Tuning a nanobody against a ribonuclease P protein

The target was the protein component of ribonuclease P from Atribacterota, or possibly one domain of it. The site was a mostly helical surface with a short stretch of strand alongside.

Target sequence: MMETLTRERDFARIFEEGKRIGIGPLRLFFYRREMGPVRVCFVGRSKKAVCRNRIRRRLREAFRVHYYPIWKDQPFDLVFVGDEGIASVEFPLLVRWMGELLGRVEQDG

Starting nanobody (VHH): DVQLVESGGGLVQPGGSLRLSCVASGFRVKFNPTGWVRQAPGKGLEWVSDIAGAGFTHYADSVKGRFAISRDNAKNTLYLQMNRLKPEDTAVYYCARHSLLLEYDLYRIEFIAGQGTQVTVSS

The predicted pose of the binder on its target:
């Protein structure tokens, strides 16, 4: 089961002390912890609630299915933020964008 | 010092098969989307296939059902199994990785590729 970031102090740490990278309409904020499982959060940015929910769902599904199996024991806090383009982009491209960001985190983090 | 070294190309008759290999160093194929592109004589680069994450694969329409990408994470190696080859598959095949965004919110996708391996499909 994938652990979710929920605490305000954890988000503050990620945004104040962590790093940010992006590709197209997808951004990833991350912070390396000393140990523990990966923790994630998915954020959709749109003025429309239906669109925000679709963005969150697509980001969560891409990570859960294709990256969580290899990331579950990586000691990172990850916040994926998607702009409106995430709601409509072809799913294989979304998966590729996410992988490119995560590969950068693995090398640099 | 990221490196990609392709091998396994050659001359084959139409309908034949080849298996290409790509040994990667300087990064882990397990964590970094990697794939194949090709360049036919006098043409631009054409994307062929990628593999990412826990084994997510994607193919260009022109090769779907005939080519199969795979990898061996322990050997840090990609493979491209090419079946039912056609003359239009003749190209230099490059193993390639998307890479290199400059930092905070800046990005640019660049391919880092090897020297390529020639595949020629001819009678």

Every structure and outcome here was predicted by computer, and nothing was measured in an assay. Numbering is sequential along each chain and follows no antibody scheme. All mutations were in the binder, and each mutant was built from and compared with the incumbent, the best design up to that point.

At the start, binder Phe31 lay against target Ile70, Trp71 and Glu106, and binder Phe56 against target His66, Pro92 and Val95. Binder Ala54 shared a backbone hydrogen bond with target His66, while binder Asp50 formed a salt bridge with target Arg96.

Mutant 1, p.Asn32His with p.Ile109Arg, ranked better. Binder Asn32 had only grazed the target, whereas histidine rested on target Gly103 and hydrogen-bonded to Glu106. Binder position 109 went from brushing target Glu100 to having no stable partner. The histidine's longer reach was the likelier cause, though neither mutation was tested alone. Both were kept.

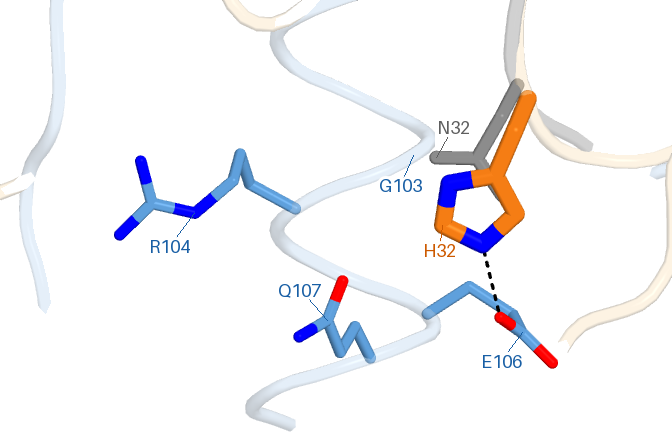
The p.Asn32His site, with the old side chain in gray, the new one in orange, and target Gly103, Arg104, Glu106 and Gln107 in blue. The close-ups each come from a single predicted structure, whose polar contacts are dashed; some don't hold up in repeat predictions, and the text doesn't count them.

Mutant 2 carried p.Phe56Leu, and predicted affinity fell. Leucine still met target His66 and Val95 but no longer reached Pro92, which suggested that this patch needed the breadth of an aromatic ring. The binder kept Phe56.

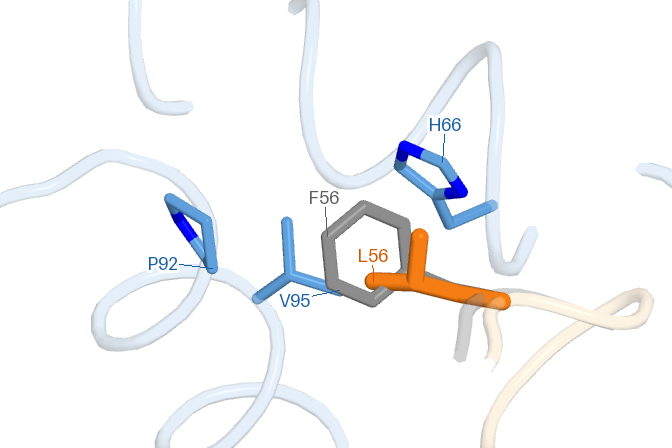
The p.Phe56Leu site beside target His66, Pro92 and Val95.

Mutant 3, p.Ala54Ser, ranked far worse. Besides its backbone bond, the alanine had fitted against target His66 and Pro69; with serine, no reliable binding pose emerged. A snug spot may have had trouble accommodating even one added hydroxyl. Alanine stayed.

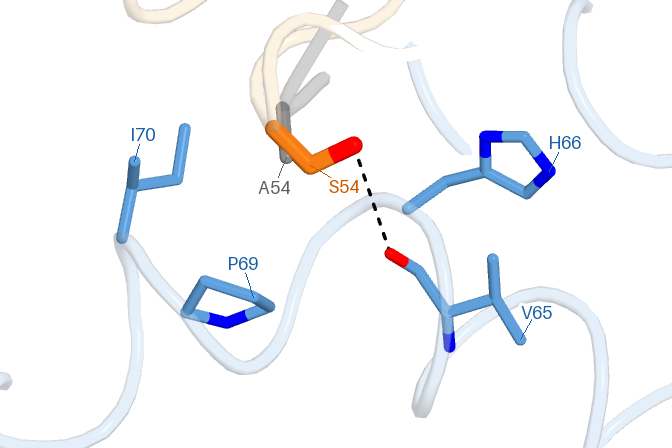
The p.Ala54Ser site with target Val65, His66, Pro69 and Ile70.

Mutant 4 combined p.Phe31Asn and p.Ala54Val, with a strongly negative predicted effect. The complex could not be modelled confidently. Asparagine removed a ring that had covered target Ile70, Trp71, Gln74 and Glu106, and valine put a branched side chain beside the backbone bond to target His66. Either could have been responsible, and neither was kept.

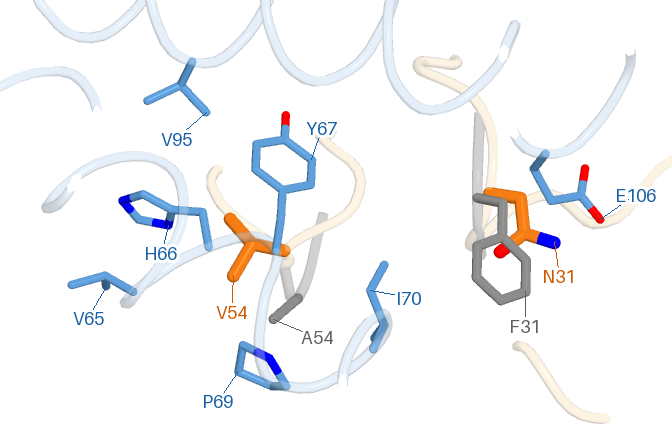
The p.Phe31Asn and p.Ala54Val mutant laid onto the earlier pose, near target His66, Pro69, Ile70 and Glu106.

Mutant 5 paired p.Phe56Leu with p.His98Arg, and predicted affinity fell sharply. Binder His98 had hydrogen-bonded to target Arg96, so an arginine there may have added charge repulsion to the cost already seen for leucine. With no dependable pose, that remained a guess. The incumbent stood.

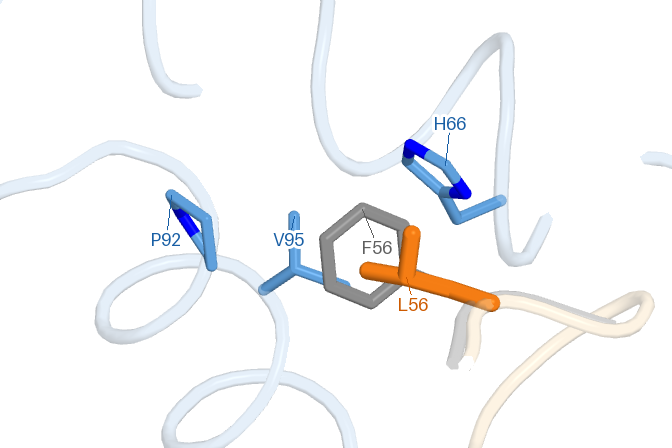
The p.Phe56Leu mutation of mutant 5, with target His66, Pro92 and Val95.

Mutant 6, p.Lys30Leu plus p.Gly53Ile, ranked far worse and was dropped. It had no convincing pose. Binder Lys30 had leaned on target Ile70, and binder Gly53 had skimmed target His66, Tyr67 and Ile70. A bulky isoleucine so near the helix plausibly caused crowding, although the two mutations were not separated.

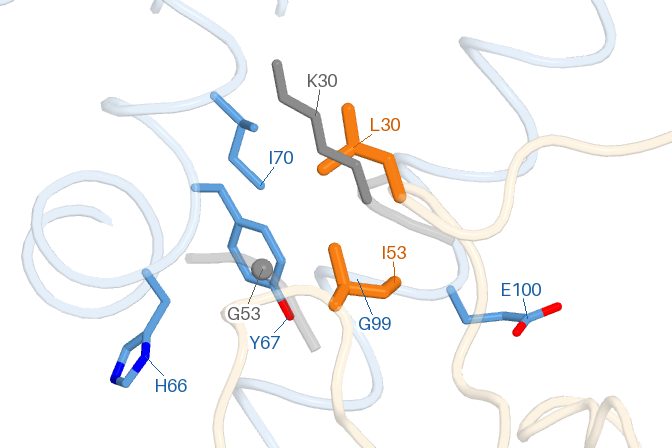
The p.Gly53Ile and p.Lys30Leu sites among target His66, Tyr67, Ile70, Gly99 and Glu100.

For mutant 7, p.Phe31Arg with p.Gly53Glu, the predicted effect was strongly negative. Again the binder could not be placed with confidence. One charge replaced the ring against target Ile70 and Trp71, and another replaced the glycine near target Tyr67. Stripping water from charged groups on this rather nonpolar surface was probably costly. Both were discarded.

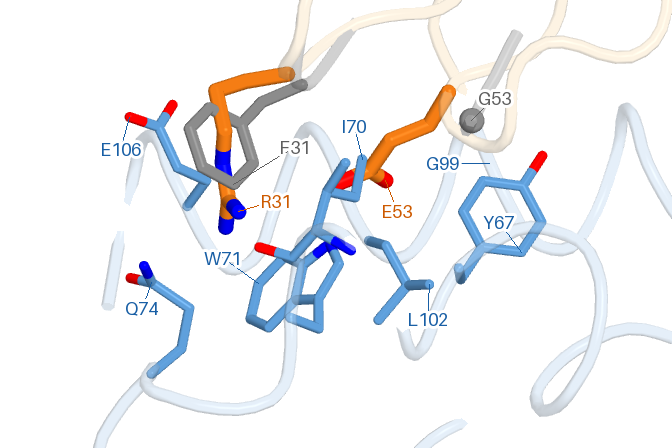
The p.Phe31Arg and p.Gly53Glu mutant superimposed on the earlier pose, with target Tyr67, Ile70, Trp71 and Glu106.

Mutant 8 brought p.Ala52Val and p.Tyr104Trp, and predicted affinity rose. Valine kept alanine's glancing contact with target Tyr67 and also brushed Val95. Tyrosine had skirted the target strand around Arg20, while tryptophan found no lasting contact. Elsewhere, binder His58 moved from target Pro92 to Arg96, and binder Lys30 and Phe31 eased off target Ile70. These contacts did not clearly explain the gain, but the mutant became the incumbent.

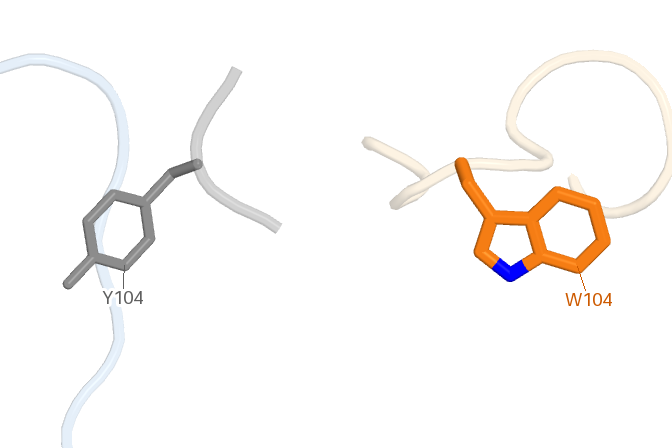
The p.Tyr104Trp site, with the old binder laid onto the new pose and no target residue near enough to draw.

Mutant 9, p.Leu102Asp, ranked worse. The leucine had made no consistent contact, and the aspartate only just reached target Ile23. A carboxylate beside a hydrophobic side chain may have been unfavorable, though the evidence was thin. Leucine was retained.

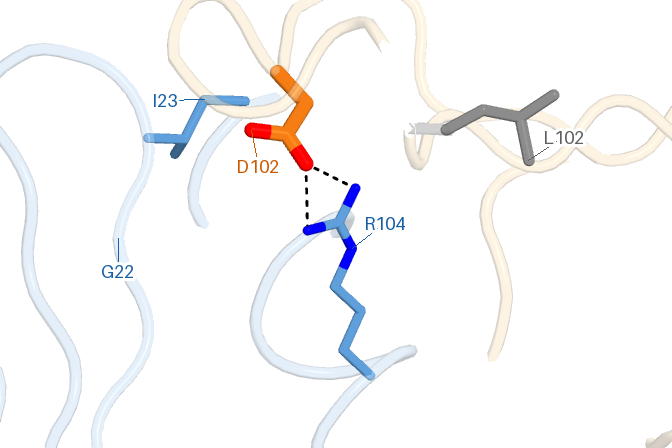
The p.Leu102Asp site near target Gly22, Ile23 and Arg104, with the old binder laid onto the new pose.

Mutant 10 joined p.Pro33Val to p.Ala54Ser, and predicted affinity fell steeply. Valine sat on target Gly99 and Glu100 as proline had. Serine kept the backbone bond to target His66 and added another hydrogen bond to it, but left target Pro69. The pose shifted, and binder Phe56 lost target Val95. Given mutant 3, serine was the main suspect despite its extra bond. The incumbent was unchanged.

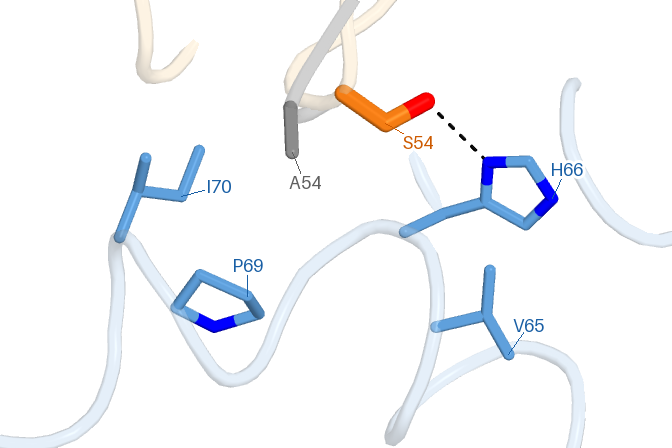
The p.Ala54Ser mutation of mutant 10, beside target Val65, His66, Pro69 and Ile70.

Mutant 11, p.Pro33Val with p.Val52Ile, ranked far worse. Binder position 33 kept its partners, while isoleucine pressed on target Arg96 instead of lightly touching Tyr67 and Val95. The binder shifted and its His58 lost target Arg96. New links from binder His98 to target Arg96 and binder Arg109 to target Glu100 did not compensate, and the pair was set aside.

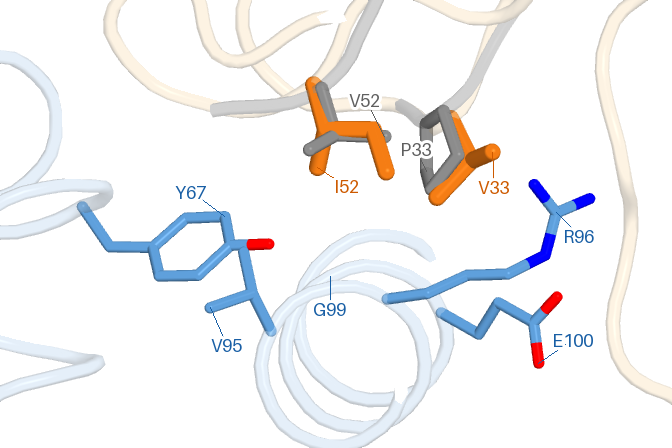
The p.Pro33Val and p.Val52Ile sites with target Tyr67, Val95, Arg96, Gly99 and Glu100.

In mutant 12, p.Lys30Ile and p.Val52Ile had a large negative predicted effect. Binder Ile30 gained firmer contact with target Ile70 and binder Ile52 again met target Arg96, but a salt bridge between binder Arg28 and target Glu106 disappeared. Isoleucine at 52 had now featured in two large losses, suggesting that it exceeded the room available. Neither mutation was carried forward.

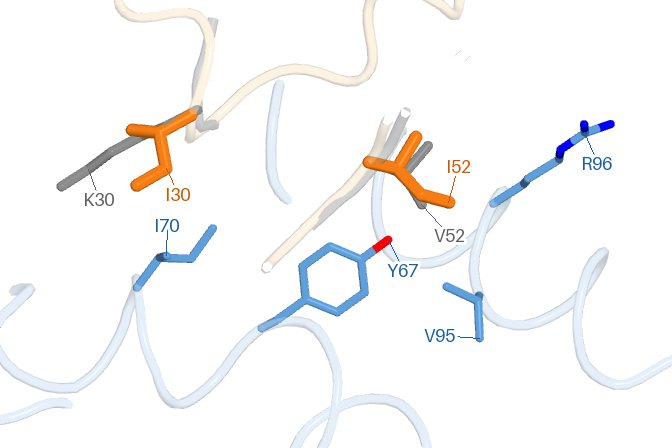
The p.Val52Ile and p.Lys30Ile sites with target Tyr67, Ile70, Val95 and Arg96.

Mutant 13 carried p.Pro33Val, p.His58Tyr and p.Leu100Val, and it ranked better. Histidine had simply rested on target Arg96, whereas tyrosine lay against both Pro92 and Arg96 and hydrogen-bonded to their backbones. Unlike the unengaged leucine, binder Val100 contacted target Ile23 and Arg104, bonding to the latter through its own backbone. Binder Val33 kept proline's contacts. Binder Lys30 and Phe31 regained target Ile70, binder Ser99 replaced Arg97 as the hydrogen-bond partner of target Gln107, and binder Ala54 left target Pro69. Positions 58 and 100 looked the likeliest contributors, but none was isolated. All three mutations entered the incumbent.

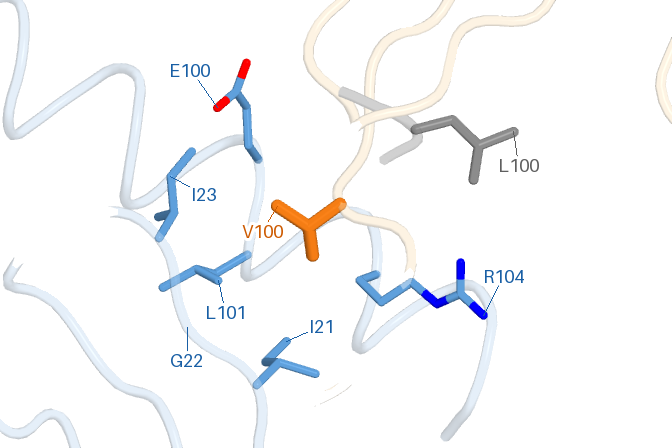
The p.Leu100Val site near target Ile23, Glu100, Leu101 and Arg104, with the old binder laid onto the new pose.

With p.Phe56Asn, p.His98Gln and p.Trp104Tyr in mutant 14, predicted affinity fell a long way. Asparagine hydrogen-bonded to target His66 but gave up Pro92, and binder Tyr58 lost its bond to the backbone of target Arg96. Glutamine turned a faint contact with that arginine into a hydrogen bond, and either ring at binder position 104 lay on target Arg20. Losing the phenyl ring was a plausible cause, in line with mutant 2. None was kept.

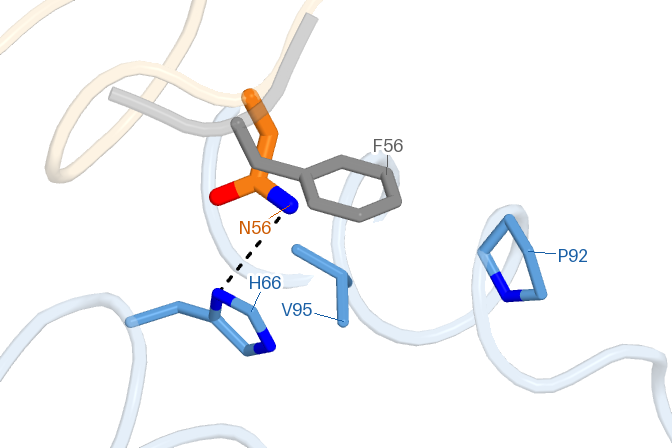
The p.Phe56Asn site facing target His66, Pro92 and Val95.

Mutant 15, p.Asp50Arg with p.Val100Gln, ranked far worse. No trustworthy pose was found. The first mutation replaced the salt-bridge partner of target Arg96 with a like charge, which probably repelled it, and the second removed the valine against target Ile23 and Arg104. The incumbent remained.

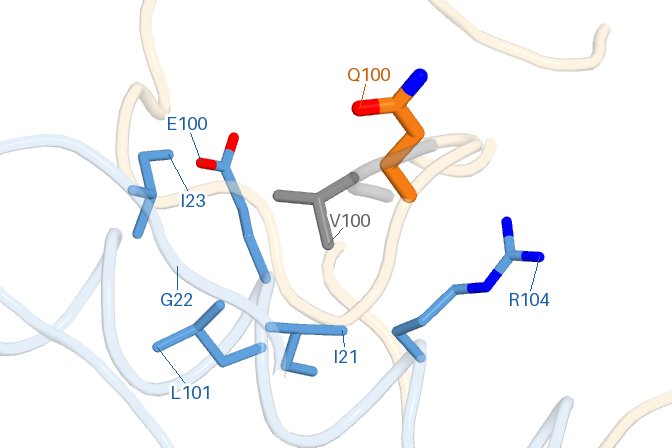
The p.Val100Gln site with the mutant laid onto the earlier pose, near target Ile23, Glu100, Leu101 and Arg104.

Mutant 16 combined p.Val100Gln and p.Glu103Tyr, and the predicted effect was negative. Glutamine traded valine's contacts for a backbone hydrogen bond to target Glu100. Tyrosine, replacing an unengaged glutamate, reached target Ile21 and bonded to Arg104, and the binder's neighboring leucines also gained contacts. However, binder Ser99 lost its bond to target Gln107, and binder Arg109 lost the salt bridge it had by then formed with target Glu100. The new contacts apparently counted for less than the old, and both mutations were dropped.

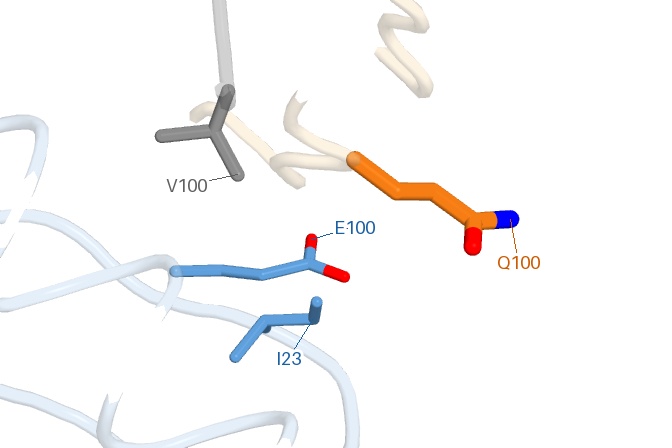
The p.Val100Gln site beside target Ile23 and Glu100, with the old binder laid onto the new pose.

Mutant 17 carried p.Asp105Gly, and its predicted effect was positive. Neither residue held a contact with the target, but nearby binder Tyr107 settled onto target Ile21 and Gly22 and hydrogen-bonded to the backbone of Arg20. Glycine's flexibility, or the removal of a charge, may have let the loop fit the strand. The mutation was adopted.

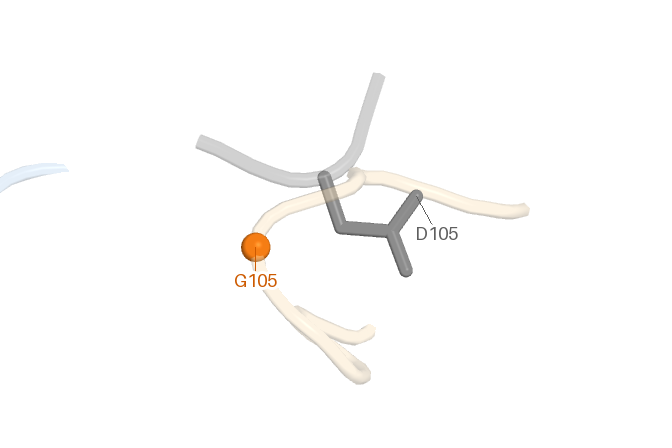
The p.Asp105Gly site, with the old binder laid onto the new pose and no target residue within drawing range.

Mutant 18, p.Tyr58Asp with p.Arg109Leu, ranked far worse. Aspartate hardly reached target Arg96 and lost tyrosine's packing and hydrogen bonds. Leucine still touched target Glu100 but gave up the salt bridge and target Ile23. Binder Arg97 also left target Gln107, and binder Glu110 lost its salt bridge to target Arg104. Any relief from removing a positive charge near target Arg96 was seemingly outweighed, and the incumbent held.

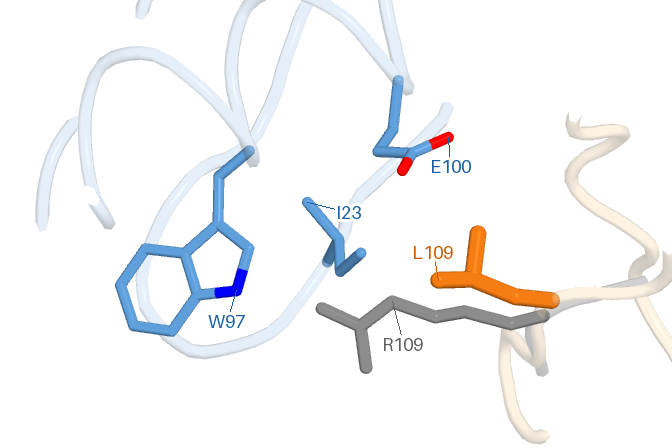
The p.Arg109Leu site with target Ile23, Trp97 and Glu100.

The best design overall was mutant 17, which ranked far better than the start and had a confidently predicted interface. It carried p.Asn32His, p.Pro33Val, p.Ala52Val, p.His58Tyr, p.Leu100Val, p.Tyr104Trp, p.Asp105Gly and p.Ile109Arg.

Final sequence: DVQLVESGGGLVQPGGSLRLSCVASGFRVKFHVTGWVRQAPGKGLEWVSDIVGAGFTYYADSVKGRFAISRDNAKNTLYLQMNRLKPEDTAVYYCARHSVLLEWGLYRREFIAGQGTQVTVSS

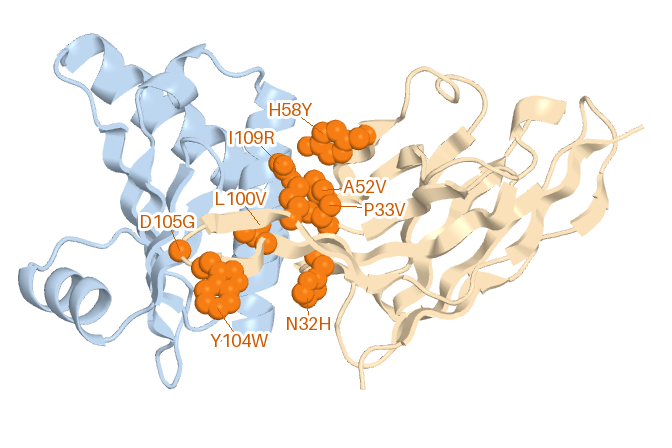
The whole final complex, with the target in pale blue, the binder in pale orange and the side chains that differ from the start as orange spheres.

On the target's helices, the predictions favored aromatic binder side chains: Phe31 on target Ile70 and Trp71, His32 bonding to target Glu106, Phe56 across target His66 and Pro92, and Tyr58 along target Pro92 and Arg96. Between them they favored compact binder residues, namely Gly53, Ala54 and nothing larger than valine at 52. Toward the strand, they preferred binder Val100 on target Ile23, and binder Gly105 with Tyr107 against target Ile21 and Gly22. Charges were complementary, with binder Asp50 and Glu110 meeting target Arg96 and Arg104, and binder Arg28 and Arg109 meeting target Glu106 and Glu100, respectively.

The clearest things to avoid, each tested alone, were serine at binder position 54, leucine at 56 and aspartate at 102. Combined mutants also argued, less directly, against bulk at 53, a positive charge at 50 or 98, glutamine at 100, and losing the ring at 31 or 58. In these predictions, an extra hydrogen bond was seldom worth the packing given up for it.